Client: My minibinder covers a patch of strands, loops and a little helix on a bacterial peptidyl-prolyl cis-trans isomerase.

The target is: MGKAIQFEDLRPGNGPTAERGHTVTIRYTGFLNRGDKFQENITATFRLGSREVIPGLAYGVEGMRVGGLRRVRVGPHLAYGAAGVPGLIPPNAVLIFEVELLETEEP

The 76-residue starting binder is: GYGVNPIYDKKGKLIATVVFFEDENGEVDAYSADPIKDEEAIVELAREAAKEKGWPEPTEEDVKLMKKRLKKLNAQ

Computed backbone of the complex, before any changes:
């Protein structure tokens, strides 16, 4: 595990690009590294760069284009850390998010 | 600085509330609790996290942003 965040576009989008400061709407599913889902088909609207979601997810959205689908691998130091979330996310968990960017809006 | 992250089950039910702290190097640590919808309760959780984890006390700006985030989440 050499990098804190890695991503791959499964489908490049054709719409506007998400940038820091934009308000974005995404739909995502979160997986534990072993493949178990810990969140499924969650829609969220938030401003990139404002700590409204864990930083690893926000970093993974930056640069996506609307209509795109991205797989993001997030190390624990950009997610839930050594503590994890008891009963849901183990300590020091690497997480995988599959993220669709639905909308981005300039401030 | 401090942030708030909800965790929902597949039916959309809130099942945990996480306060996280991002330091100057971009490193993140987290402190979780049972679901919280009350704005003052989220601030209390952040102060508890600061005490338990040794994080800096939430600033006035942190408090404002956490309450604003929670208000948005509650309006969904």
């Amino acid at each position: 595990m050499g990098k804190a965040i890695q991503f791959e576009d499964l489908r490049p989008g054709n719409g506007p690009t998400a940038e820091r400061g934009h308000t974005v709407t995404i739909r995502y599913t979160g997986f534990l590294n072993r493949g178990d889902k810990f969140q499924e088909n969650i829609t969220a609207t938030f401003r990139l760069g404002s700590r409204e979601v864990i930083p690893g997810l926000a970093y993974g959205v930056e640069g996506m284009r609307v209509g795109g689908l991205r797989r993001v691998r997030v190390g624990p130091h950009l997610a839930y850390g050594a503590a994890g979330v008891p009963g849901l996310i183990p300590p020091n968990a690497v997480l995988i998010f599959e993220v669709e960017l639905l909308e981005t809006e300039e401030p | 600085g401090y942030g708030v992250n909800p965790i929902y089950d597949k039916k959309g039910k809130l099942i945990a509330t996480v306060v996280f702290f991002e330091d100057e190097n971009g490193e993140v640590d987290a402190y979780s609790a049972d679901p919280i919808k009350d704005e003052e309760a989220i601030v209390e959780l952040a102060r508890e996290a600061a005490k338990e984890k040794g994080w800096p006390e939430p600033t006035e700006e942190d408090v404002k942003l956490m309450k604003k985030r929670l208000k948005k989440l509650n309006a969904q």

How do they meet?

Consultant: The binder's three strands lie over a largely hydrophobic surface around target I54, P55, Y80 and V85, while its second helix meets target R51 and E52. All structures and binding outcomes here are computed, not measured.

Client: Binder G3 grazes target R51, F20 rests on target R51, V53, I54 and P55, and E27 on target H77. Will G3->M, F20->Y and E27->N together strengthen predicted engagement?

Consultant: No, this mutant is predicted to engage less strongly. It has no reliable placement on the target, so contacts cannot tell us which mutation is responsible.

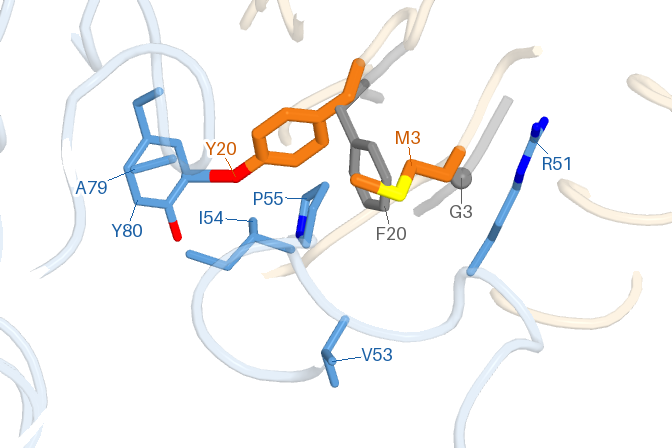
F20->Y and G3->M near target R51, V53, I54 and P55, with old side chains gray, new ones orange and target residues blue. Dashes in these pictures mark polar contacts in a single prediction; a bond that most other predictions lack is treated as absent in the text.

Client: Binder D29, in the third strand, just brushes target A82. Is D29->G expected to bind more tightly or more loosely?

Consultant: Neither; predicted binding is about the same, so the starting design stays. Glycine makes no lasting contact, while binder K10 picks up target E40. The aspartate probably contributes little.

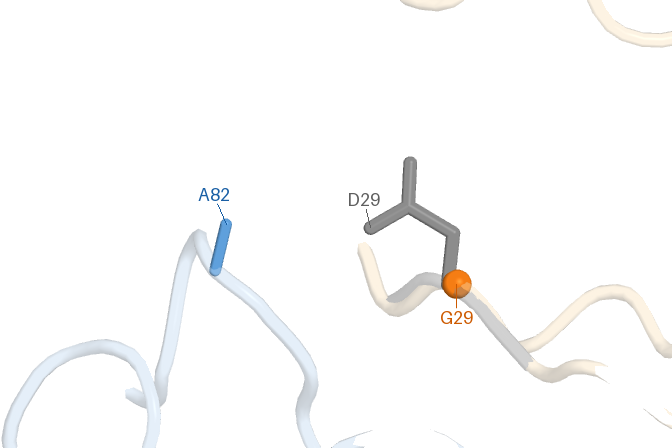
D29->G beside target A82.

Client: Binder I7, in the first strand, sits against target Q39, Y80, V85 and L88. Does I7->F leave the target more firmly bound in the model?

Consultant: Yes, it is predicted to hold more firmly, and becomes the running best. Phenylalanine keeps those partners and adds target F38 and I89, suggesting that its ring fills a hydrophobic pocket more completely. Among other shifts, binder Y8 gains a backbone hydrogen bond to target Q39, and binder R69 loses its salt bridge to target E52.

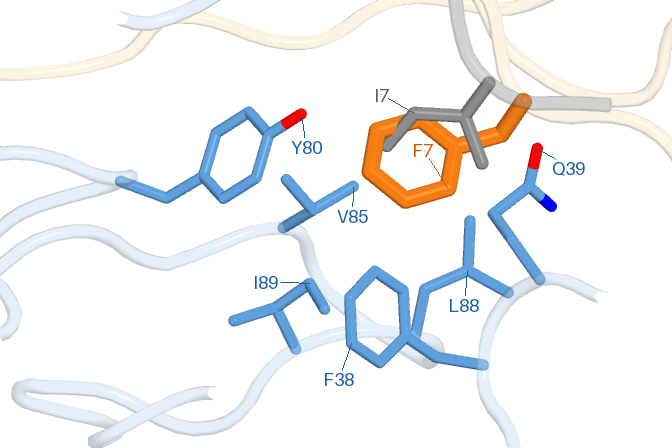
I7->F among target F38, Q39, Y80, V85, L88 and I89.

Client: On the same strand, binder N5 hydrogen-bonds to target Y80. Is N5->E an upgrade over the running best?

Consultant: Yes, it's a predicted upgrade, and it carries forward. Glutamate gives up that bond, but lies against target V53 and I54 and hydrogen-bonds to the I54 backbone. Its extra length probably helps it reach the backbone while covering nonpolar surface.

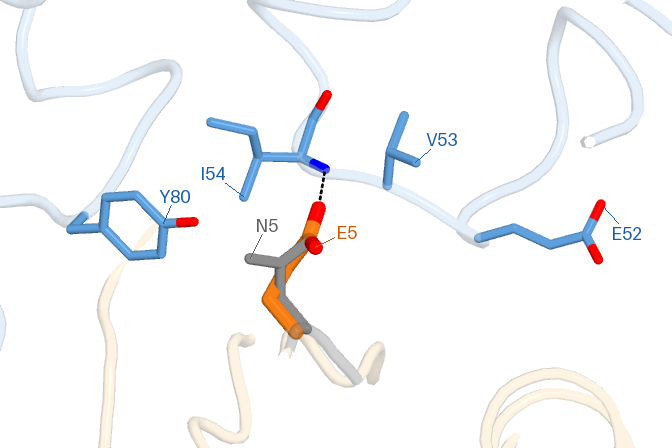
N5->E near target V53, I54 and Y80.

Client: Binder D29 now skims target Y80, A82 and A83. Could D29->N boost predicted binding?

Consultant: No, binding is expected to stay level, and the running best keeps aspartate. Asparagine hydrogen-bonds to the backbone of target A82 and A83, but those bonds may only repay the cost of displacing water.

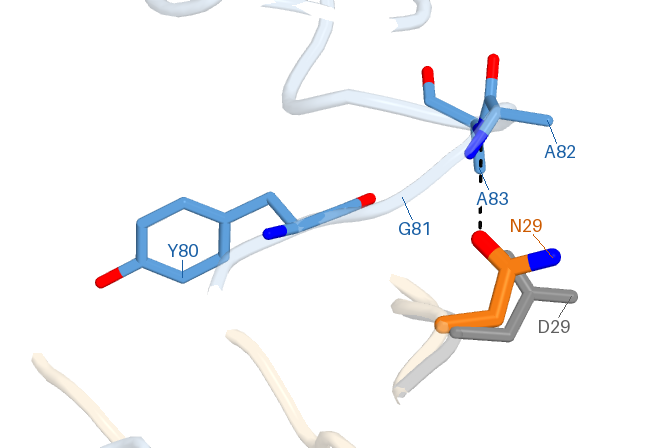
D29->N beside target Y80, G81, A82 and A83.

Client: Binder L65, in the second helix, leans on target R51 and E52. Will L65->S let the modelled binder engage more strongly?

Consultant: No, far less strongly, by prediction. Serine holds no steady contact, and the salt bridge from binder D62 to target R51 disappears, as does binder E27's contact with target H77. Leucine probably supports the nonpolar stems of the charged target residues, positioning them for pairing.

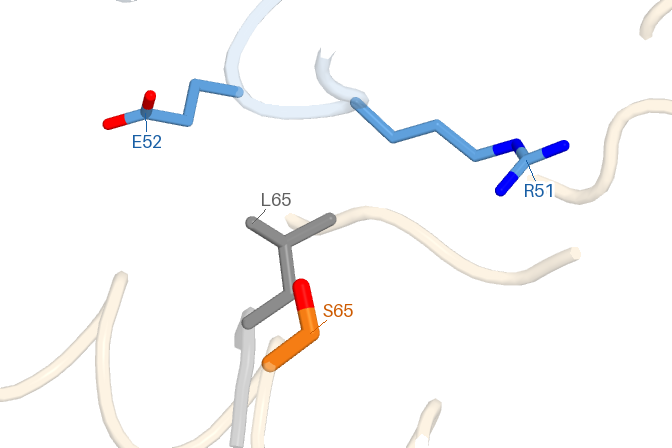
L65->S beside target R51 and E52.

Client: Binder F7 nestles among target F38, Q39, Y80, V85, L88 and I89. With binder E5 in place, does reverting by F7->I tighten or loosen predicted binding?

Consultant: It is predicted to bind much more loosely, so F7 stays. Isoleucine retains only target Q39 and Y80, which supports the idea that this pocket needs the ring's bulk and reach.

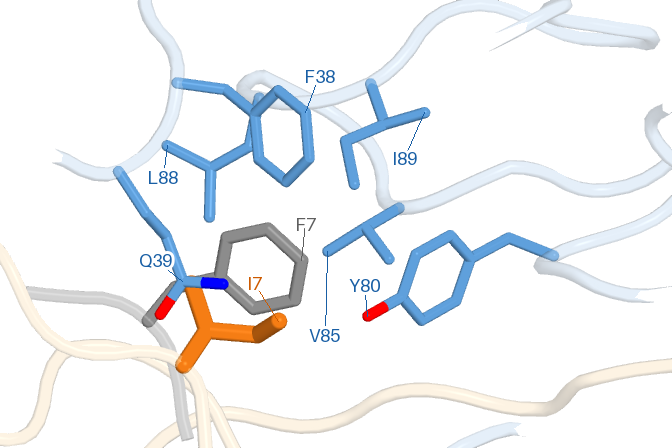
F7->I among target F38, Q39, Y80, V85, L88 and I89.

Client: Back at binder D29, with its light touch on target Y80, A82 and A83, does D29->I give a firmer modelled hold?

Consultant: No, the predicted hold is far less firm. Isoleucine finds no stable partner, binder F20 and E22 lose their interactions with target R51, and binder V28 stops resting against target H77. A side chain branched next to the backbone may distort a local shape that aspartate, asparagine and glycine all allow.

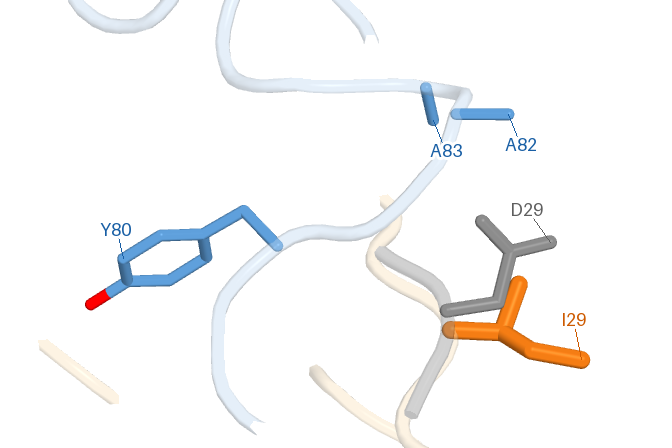
D29->I near target Y80, A82 and A83.

Client: Binder E22 forms a salt bridge with target R51 and touches target P55. Binder A30 lies on target Y80, and binder K68 grazes target E52. Are E22->Q, A30->K and K68->R together an upgrade?

Consultant: No, they're a large predicted downgrade, with no convincing bound arrangement. Losing the charge pair or crowding target Y80 with lysine could each matter, but this mutant cannot separate the causes.

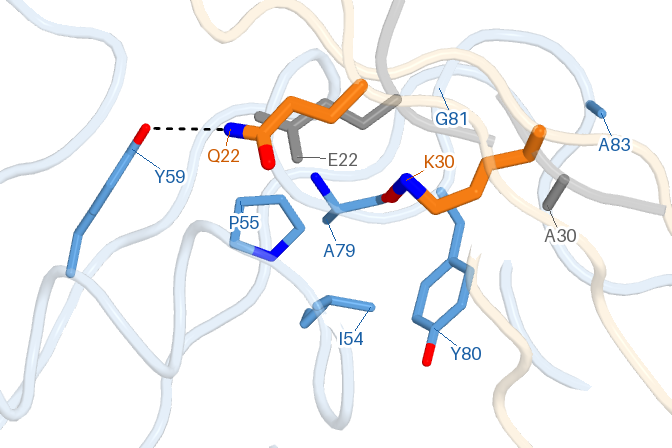
A30->K and E22->Q near target P55, Y59 and Y80.

Client: Binder D62, in the second helix, also forms a salt bridge with target R51. Could D62->Y boost computed binding?

Consultant: No, it is expected to reduce binding sharply. Tyrosine hydrogen-bonds to target R51, but binder L65 loses that arginine, and binder E5 loses target V53 and its bond to the target I54 backbone. A bulky neutral group seems a poor substitute for the compact negative charge.

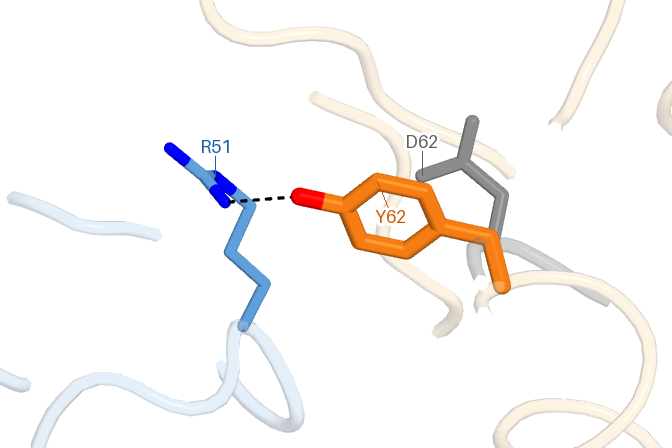
D62->Y beside target R51.

Client: Binder G1, P6 and D29 have only glancing contacts, with target R51, target Q39, and target Y80, A82 and A83 respectively. Will G1->N, P6->D and D29->S strengthen predicted engagement?

Consultant: No, the mutant is predicted to engage far less strongly, and its position on the target is uncertain. Replacing proline might loosen the strand between binder E5 and F7, though no single mutation can be blamed.

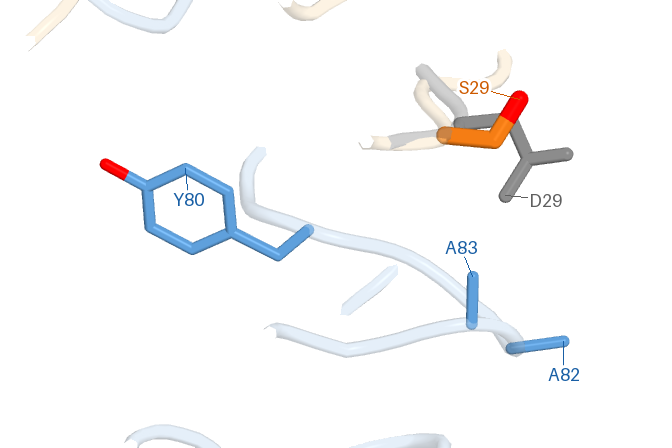
D29->S near target Y80, A82 and A83.

Client: Binder V28, in the third strand, fits against target P55, H77, L78 and A79, and bonds backbone to backbone with H77. Is V28->I modelled as tighter or looser?

Consultant: Much looser, in the prediction. Isoleucine keeps all those contacts, although the salt bridge from binder E22 to target R51 goes. The local contacts don't explain so large a drop.

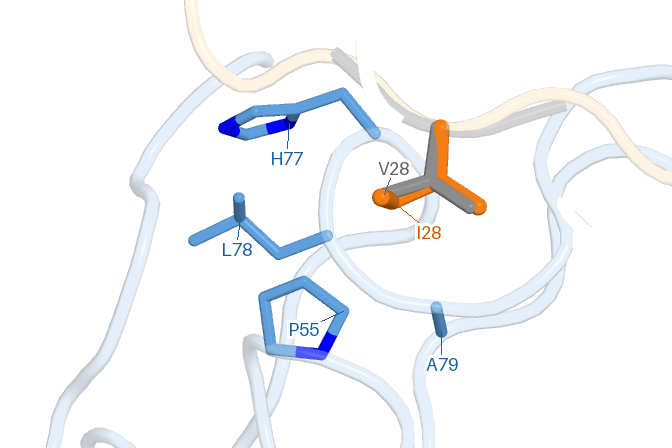
V28->I against target P55, H77, L78 and A79.

Client: Starting from that same valine and its partners, does V28->L hold the target more firmly in the model?

Consultant: No, it is predicted to hold far less firmly. Leucine keeps the backbone bond but shifts its packing from target H77 and L78 toward I54. Binder A30 loses target Y80, and binder E22 again loses its salt bridge. Both larger residues may nudge the sheet out of position.

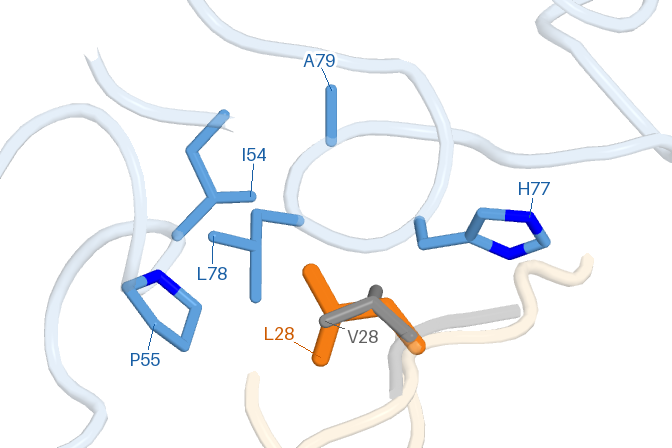
V28->L among target I54, P55, H77, L78 and A79.

Client: Binder E27 rests on target H77, and binder D29 skims target Y80, A82 and A83. Binder R69 lies against target E52 and hydrogen-bonds to its backbone. Are E27->D, D29->N and R69->N an upgrade?

Consultant: Yes, a predicted upgrade, and all three enter the running best. Binder D27 only brushes target H77, while binder N29 meets target G81 and bonds to the A82 and A83 backbone. Binder N69 preserves both interactions with target E52, and binder E5 gains a bond to target Y80. Since D29->N alone is about neutral, the gain presumably involves one or both of the shortened side chains, or the combination.

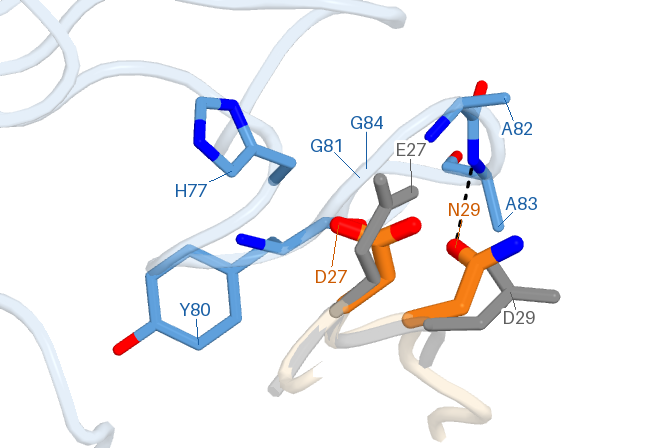
D29->N and E27->D near target H77, G81, A82 and A83.

Client: Binder Y2 now grazes target R51, binder E22 only skirts target R51, P55 and Y59, and binder N69 holds target E52. Could Y2->H, E22->K and N69->A boost predicted binding?

Consultant: No, they are expected to reduce it greatly, and no dependable complex emerges. Lysine may repel target R51, and alanine cannot make a side-chain hydrogen bond, but neither explanation is isolated.

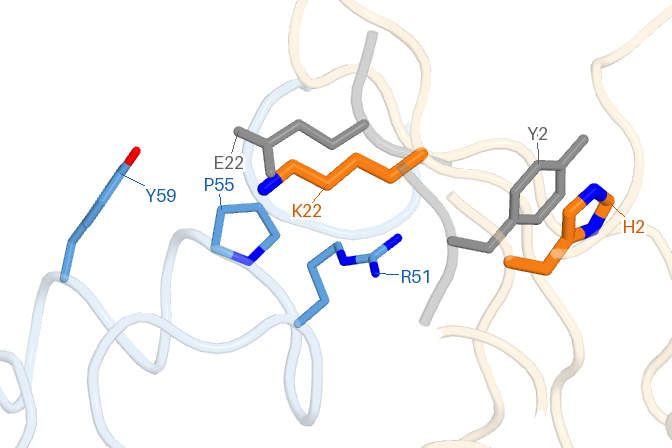
E22->K and Y2->H near target R51, P55 and Y59.

Client: Binder L73, in the second helix, has no persistent contact with the target. Will L73->I let the modelled binder engage more strongly?

Consultant: No, it is predicted to engage less strongly, so leucine stays. Isoleucine has no lasting contact either, and binder D27 settles against target H77. The contacts don't account for the loss; isoleucine's lower preference for helices might.

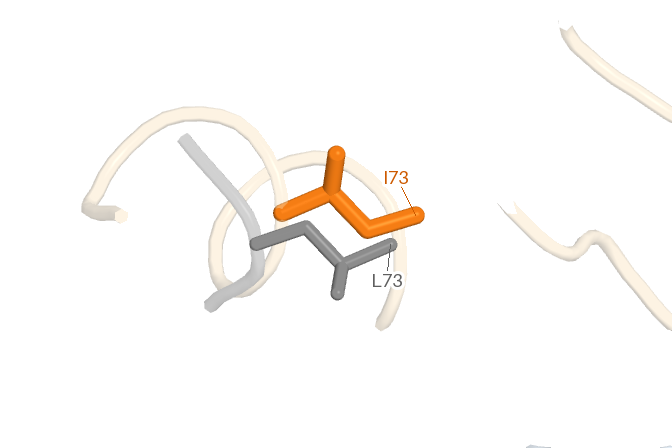
L73->I, with no target residue near enough to be drawn.

Client: Which design comes out best overall?

Consultant: The one carrying N5->E, I7->F, E27->D, D29->N and R69->N. It is predicted to bind far better than the start, with a confidently modelled interface.

Its sequence is: GYGVEPFYDKKGKLIATVVFFEDENGDVNAYSADPIKDEEAIVELAREAAKEKGWPEPTEEDVKLMKKNLKKLNAQ

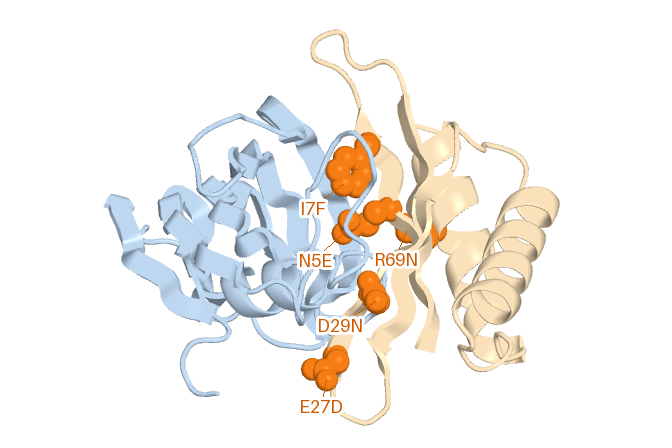
The whole final complex, with the target pale blue, the binder pale orange and side chains that differ from the start as orange spheres.

Client: What does this target want from a binder?

Consultant: The predictions favor phenylalanine at binder position 7, in the pocket lined by target F38, Y80, V85, L88 and I89, and glutamate at binder position 5, reaching the target I54 backbone. Binder F20 and A30 cover neighbouring hydrophobic surface, though neither is changed alone. At binder position 28, which pairs with the target H77 backbone, they favor valine over isoleucine or leucine.

Around target R51 and E52, they favor a negative charge at binder position 62 and a hydrophobic leucine at 65. Binder N69 and N29 supply hydrogen bonds to the target backbone, and are favored as a set with D27.

They argue against shrinking binder F7 or L65, enlarging V28, trading D62's charge for tyrosine, or placing isoleucine at 29 or 73. Even a position that hardly meets the target can cost predicted binding.